Minibinder variants against a Flavobacteriaceae plasmid stabilization system protein

Target sequence: MNVEITEIAEKTFYQIISNYNDSKSAKFSSQTLSVIQMIAQNNHIGSKYKKTCFRKFLISNQVYLFYTIEKQTIYIALFWDNKRNPTELDVILNF

Starting binder: QNNMSLEARRKILEKKLPKLQAKQAKLEKKAAELKKQGTSATTRQKQLETFLALIFTFIGIRRAKHQLADIAAQM

In silico complex, binder last:
């Protein structure tokens, strides 16, 4: 299964780790790599988000990875800090 | 504390940091080049790999800079 990342996902990842110290940044990045590998092996492991095409998977206590599946490709769409206003999330996902 | 030990640690980090910065520059150039090559599945796979390498290189650079600042504060 091919895995791809969007520019929005890249930007939100950097935004998240910009608020972390070096140790937390390294741990979060390793957790993210592990989650991406799990999704590549079991594509539906994430929970369907409302009535959208997105699935979400909790990387840490505070951050969800949002992704979609199209044919044989997984698109990493967004890294979301769940302490943010959830109304912003629905706007970003165009929901 | 032992200034020679702190000096030795500083020298190691001062040698390591520009190597990491050079790696970052090469990866940034690769990322920009991949963006110009379009949206094929192979190009997209290489973009993800390059992004992950950039993340870990970025963290390594930030850590090295923090360690150098900590050593400087002790000297």
């Amino acid at each position: 299964m091919n895995v791809e990342i969007t520019e929005i996902a890249e930007k939100t990842f950097y935004q998240i780790i910009s608020n972390y110290n070096d140790s937390k940044s390294a741990k979060f990045s390793s957790q993210t790599l592990s989650v991406i590998q799990m999704i590549a092996q079991n594509n539906h492991i994430g929970s369907k988000y409302k009535k959208t095409c997105f699935r979400k998977f909790l990387i840490s206590n505070q951050v969800y990875l949002f992704y979609t599946i199209e044919k044989q490709t997984i698109y990493i769409a967004l890294f979301w800090d769940n302490k943010r206003n959830p109304t912003e999330l629905d706007v970003i996902l165009n929901f | 504390q032992n200034n020679m030990s702190l000096e030795a640690r500083r020298k190691i980090l001062e040698k390591k940091l520009p190597k990491l910065q050079a790696k970052q520059a090469k990866l940034e150039k690769k990322a920009a080049e991949l963006k110009k090559q379009g949206t094929s599945a192979t190009t997209r796979q290489k973009q993800l790999e390059t992004f992950l390498a950039l993340i870990f290189t970025f963290i390594g650079i930030r850590r090295a800079k923090h360690q150098l600042a900590d050593i400087a504060a002790q000297m």

All structures and changes in binding described here are computed predictions, and none has been measured.

1. Taken alone, the K23I candidate is predicted to bind less tightly than the starting design, which remains the current lead. Binder K23, in helix 1, makes no consistent contact with the target, and the isoleucine version cannot be placed on the target with confidence. The contacts do not explain the loss.

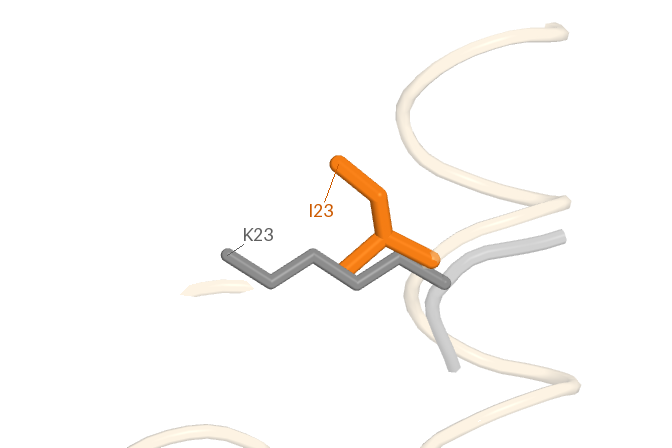
K23I, with the old side chain gray and the new one orange; target residues are blue in close-ups, but none is near enough to appear here. These views use one predicted model apiece and draw its polar contacts as dashes; the text counts only contacts that most of the models share.

2. Predicted binding for L48Y/I55F is likely worse than that of the current lead. In binder helix 2, L48 rests against target V3 and I5, and I55 against target F13 and Y14. The candidate has no reliable bound model. Aromatic rings may crowd these hydrophobic contacts, but the two edits cannot be judged separately.

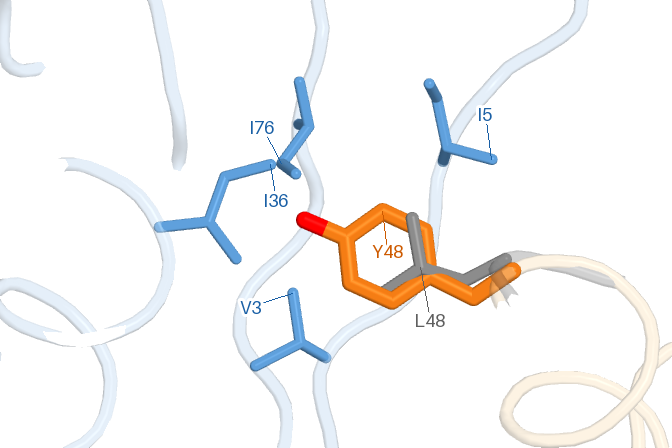
L48Y, laid onto the earlier design's pose, with target V3, I5, I36 and I76.

3. The sequence containing F56N/I59H is modelled to bind more loosely. In the lead, helix 2 residue F56 lies against target S29, and I59 against target S25 and A26. With both made more polar, the binder's placement is uncertain, which suggests that this stretch of target helix prefers a nonpolar cover despite its serines.

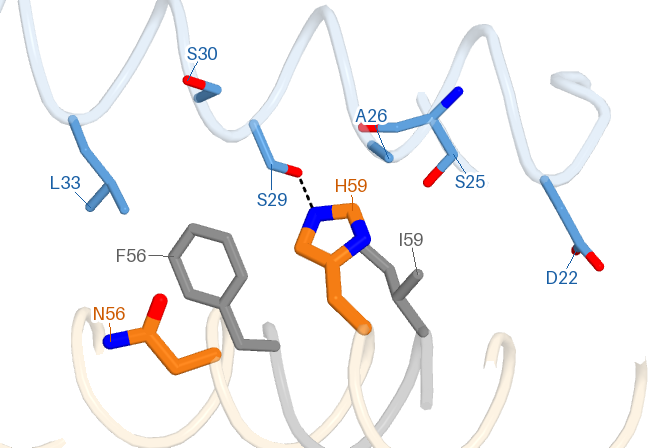
F56N/I59H with target D22, S25, A26, S29, S30 and L33.

4. Checked in silico, F56Y/R63H looks like a downgrade. It adds a hydroxyl to the binder ring that meets target S29 and replaces the arginine lying against target D22 with a shorter, mostly neutral residue. No dependable complex emerges, and either edit could be responsible.

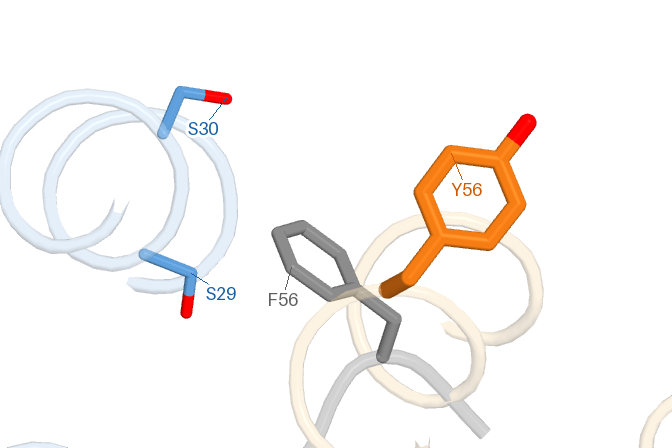
F56Y with target S29 and S30.

5. On its own, K35Y may well weaken predicted binding. Binder K35 reaches from helix 1 to form a salt bridge with target E7. Tyrosine cannot supply that positive charge, which may be why the candidate finds no well-defined position on the target.

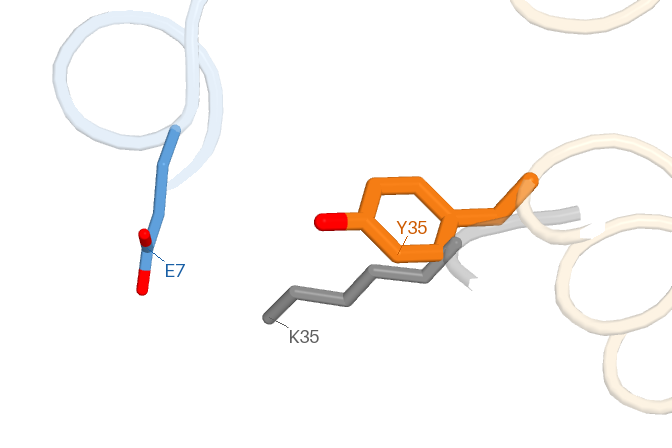
K35Y with target E7.

6. Computed binding for I59Q is likely poorer than the current lead's. Binder I59 sits against the small target residues S25 and A26, whereas the glutamine version gives no trustworthy arrangement. A flexible, polar amide is probably a poor substitute for compact hydrophobic packing here.

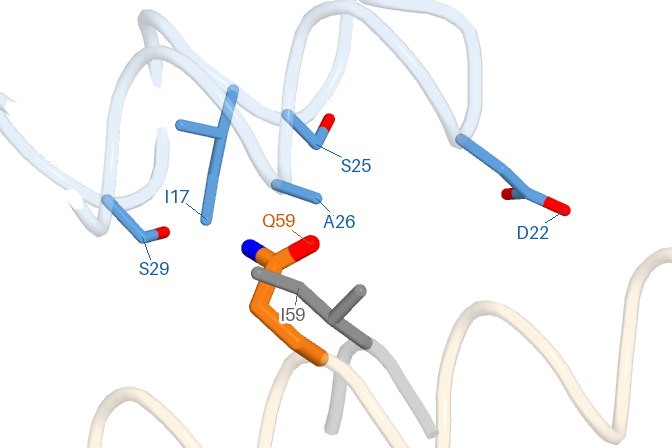
I59Q with target I17, D22, S25, A26 and S29.

7. The sequence containing R44H is expected to hold the target more loosely. Binder R44, in helix 2, lies along target E4 and forms a salt bridge with it; with histidine, the binding mode is unresolved. The short ring may lack the reach to follow this target strand.

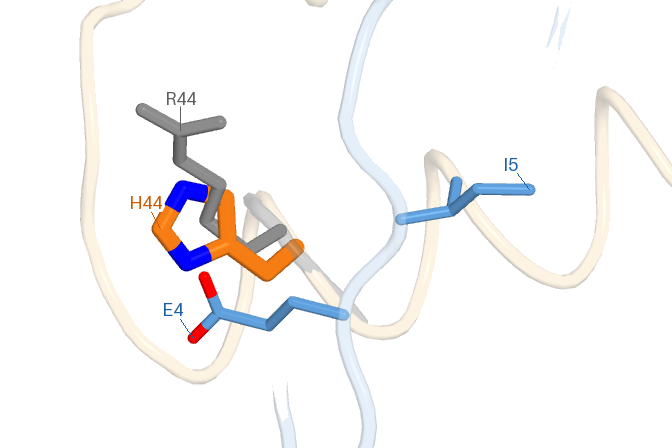
R44H, laid onto the earlier design's pose, with target E4 and I5.

8. In silico, I59Y looks like a step down, so the starting design is still the lead. Isoleucine's fit against target S25 and A26 again gives way to an uncertain complex. Tyrosine, glutamine and histidine are all longer and more polar than isoleucine, so size, polarity or both could matter at binder position 59.

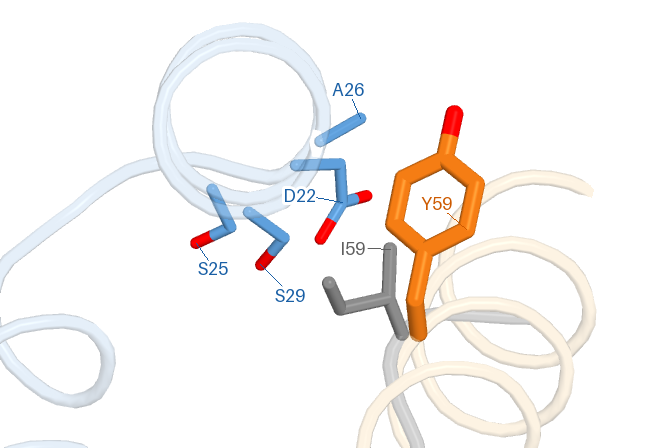
I59Y, laid onto the earlier design's pose, with target D22, S25, A26 and S29.

9. Taken alone, I55V may well improve predicted binding, and it is carried forward as the current lead. Binder V55 meets target F13 and Y14 just as isoleucine does, so the contacts do not explain the gain. Being one carbon smaller, valine may let helix 2 settle more comfortably against the two rings.

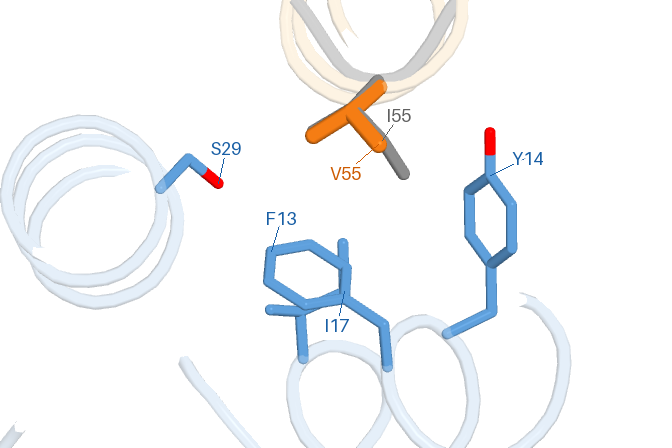
I55V with target F13, Y14, I17 and S29.

10. Modelled binding for Q47K/F51W is likely worse than that of the current lead, and both edits are dropped. In helix 2, Q47 only grazes target E4, and K47 makes no lasting contact despite its complementary charge. Binder F51 nestles among target I5, E10, F13 and Y14, while W51 trades Y14 for target F79. The larger ring may sit less well, though its effect is not isolated.

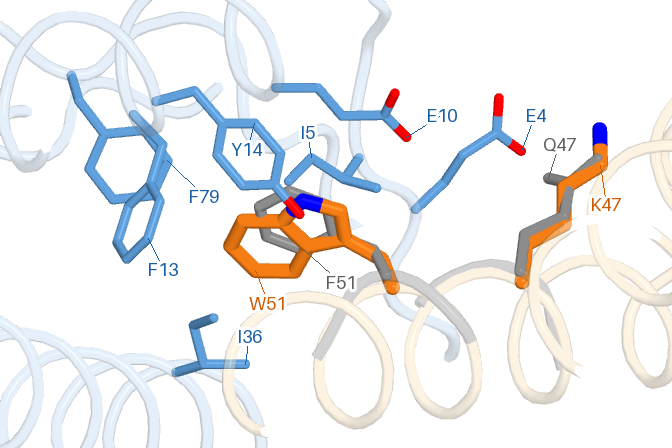
Q47K/F51W with target E4, I5, E10, F13, Y14 and F79.

11. The sequence containing L52F is predicted to bind far more tightly and becomes the current lead. Binder L52, in helix 2, only brushes target L33, whereas F52 presses against target F13, T32, L33 and I36. The ring appears to fill a largely hydrophobic hollow between target helices that leucine leaves open. Binder R62 also gains a hydrogen bond to the backbone of target N21.

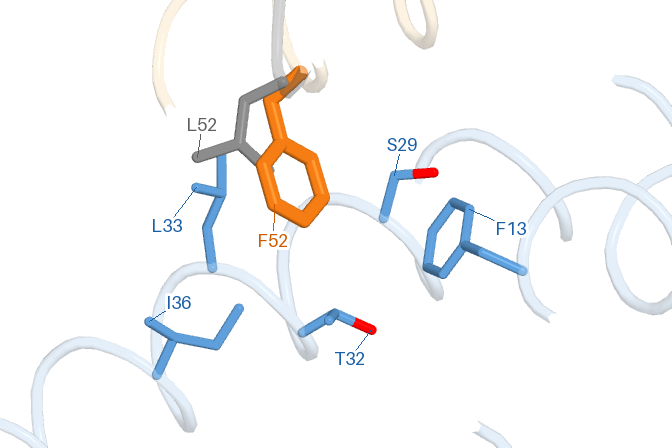
L52F with target F13, S29, T32, L33 and I36.

12. Checked computationally, A31K looks like a wash and is not kept. Binder A31, in helix 1, has no stable target contact, while K31 forms a salt bridge with target E10. The attraction may be offset by the cost of ordering a flexible lysine and stripping water from the charges.

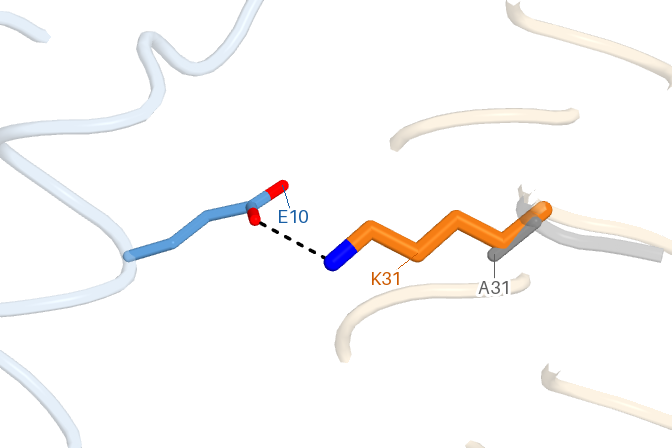
A31K with target E10.

13. The R44S/F52L candidate may well bind less tightly than the current lead, by prediction. In the lead, binder R44 lies against target E4 and T73, with a salt bridge to the first and a hydrogen bond to the second; S44 offers only a hydrogen bond to E4. Binder L52 again scarcely reaches target L33, and R62 loses its bond to target N21. Given candidate 11, removing the ring probably contributes, while serine's share is unclear.

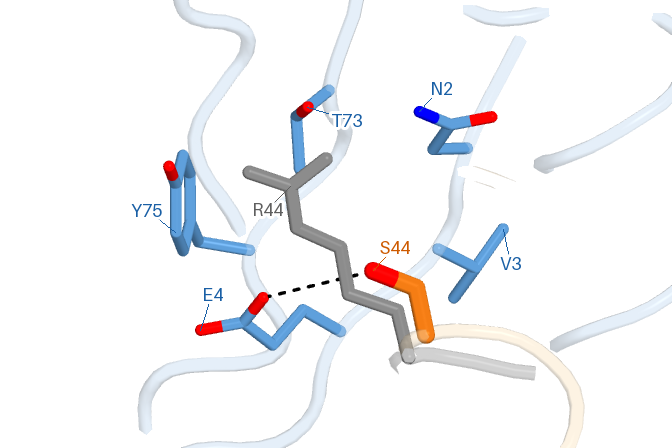
R44S with target N2, V3, E4, T73 and Y75.

14. Predicted binding for F52Y is far worse than that of the current lead. Binder Y52 keeps target L33 and I36 but loses F13 and T32, and the bond from binder R62 to target N21 disappears. The only addition is a hydroxyl, which may be costly to bury and push the ring out of place.

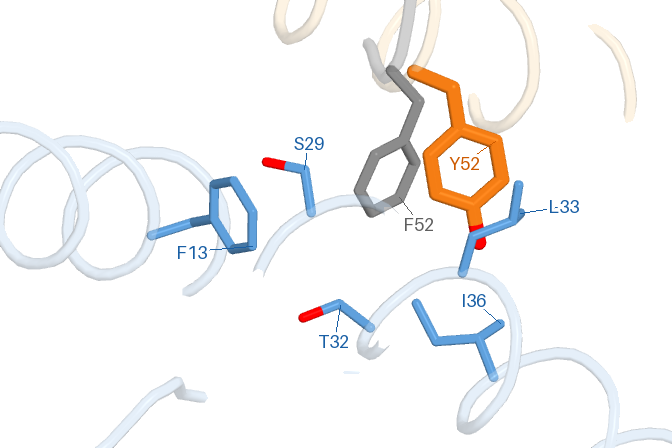
F52Y with target F13, S29, T32, L33 and I36.

15. The sequence containing R44M/F52W is computed to bind more tightly, and both edits join I55V in the current lead. Binder M44 gives up the salt bridge to target E4 and the hydrogen bond to T73, lying instead along target N2, V3 and E4. Binder W52 retains target F13, T32 and L33 and exchanges I36 for S29, while binder F51 loses touch with target Y14. The broad indole and flexible methionine may both pack well, but neither can be credited alone.

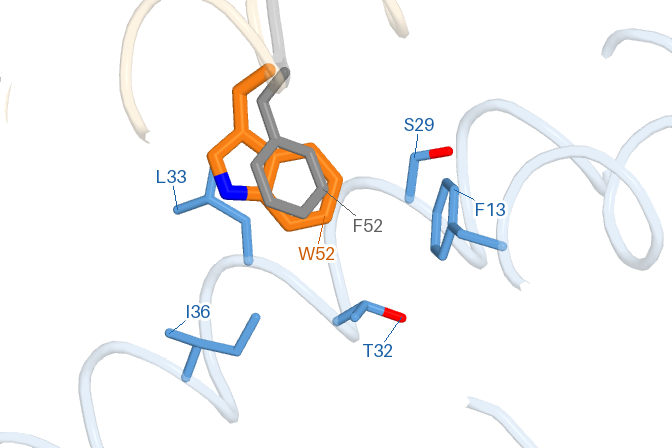
F52W with target F13, S29, T32, L33 and I36.

16. In silico, W52I looks like a large downgrade. Binder I52 holds on to target L33 but no longer reaches F13, S29 or T32. Elsewhere, binder M44 leaves target V3, and hydrogen bonds are lost from the binder's V55 backbone to target Y14 and from R62 to target N21. New contacts of binder L48 with target I36 and binder F51 with target Y14 do not compensate. Hydrophobicity alone seems insufficient at position 52 without a ring's reach.

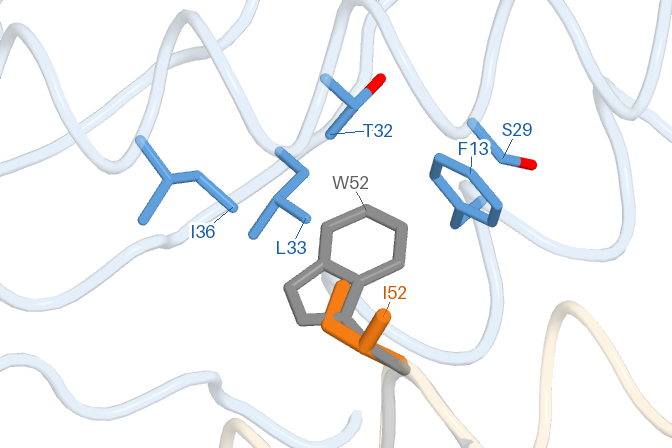
W52I with target F13, S29, T32, L33 and I36.

17. The T39K/R63S candidate is expected to bind about as tightly as the current lead, which stays in place. Binder T39, in a loop, only skims target E4, whereas K39 lies against it and forms a salt bridge. Binder S63 still touches target D22, as arginine does. Meanwhile, binder M44 loses target V3 and E4, and R62 loses its bond to target N21, so gains and losses may cancel.

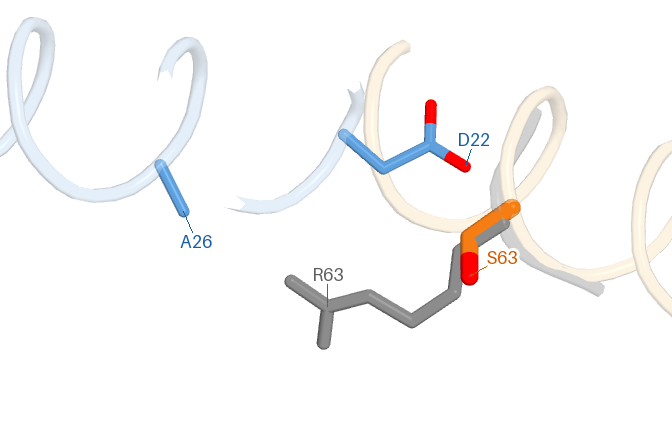
R63S with target D22 and A26.

The best design overall is candidate 15, which differs from the start by R44M/L52W/I55V. It has a confidently modelled interface and is predicted to bind far better than the starting design.

Final binder: QNNMSLEARRKILEKKLPKLQAKQAKLEKKAAELKKQGTSATTMQKQLETFWALVFTFIGIRRAKHQLADIAAQM

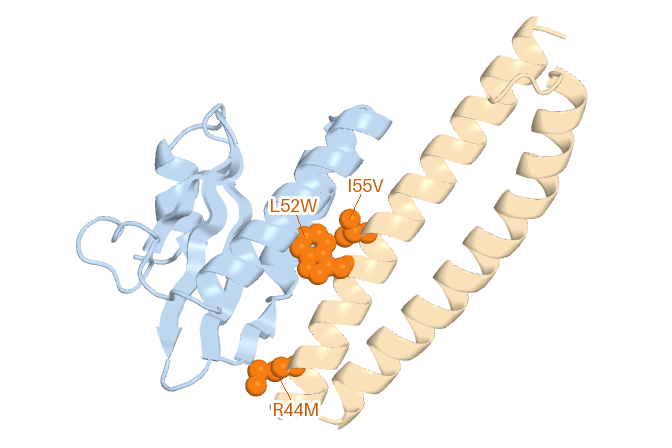
The final complex, with the target pale blue, the binder pale orange and the side chains that differ from the start as orange spheres.

The predictions favor a binder whose helix 2 presents a hydrophobic face with carefully matched side chain sizes. The clearest preference is at binder position 52, for phenylalanine or tryptophan spanning target F13, T32 and L33. Position 55 favors the smaller valine against target F13 and Y14. Binder L48, F51, F56 and I59 are best retained, although only I59 is tested alone, and the untested F58 covers target Y14 and I17.

Around that core, the favored design pairs binder K35 with target E7 and lays a long, flexible side chain at position 44 along the strand bearing target E4; with W52 present, it need not be charged. Binder R62 and H66, neither of them varied, engage target D22, and R62 also hydrogen bonds to target S25 and the backbone of I17, Y20 and N21.

The predictions disfavor leucine, isoleucine or tyrosine at binder position 52, longer polar residues at 59, histidine at 44, tyrosine at 35 and isoleucine at 23. Extra bulk at 48, 51 and 55 also fares poorly, though only in paired edits, and candidates that add salt bridges from positions 31 or 39 show no predicted benefit.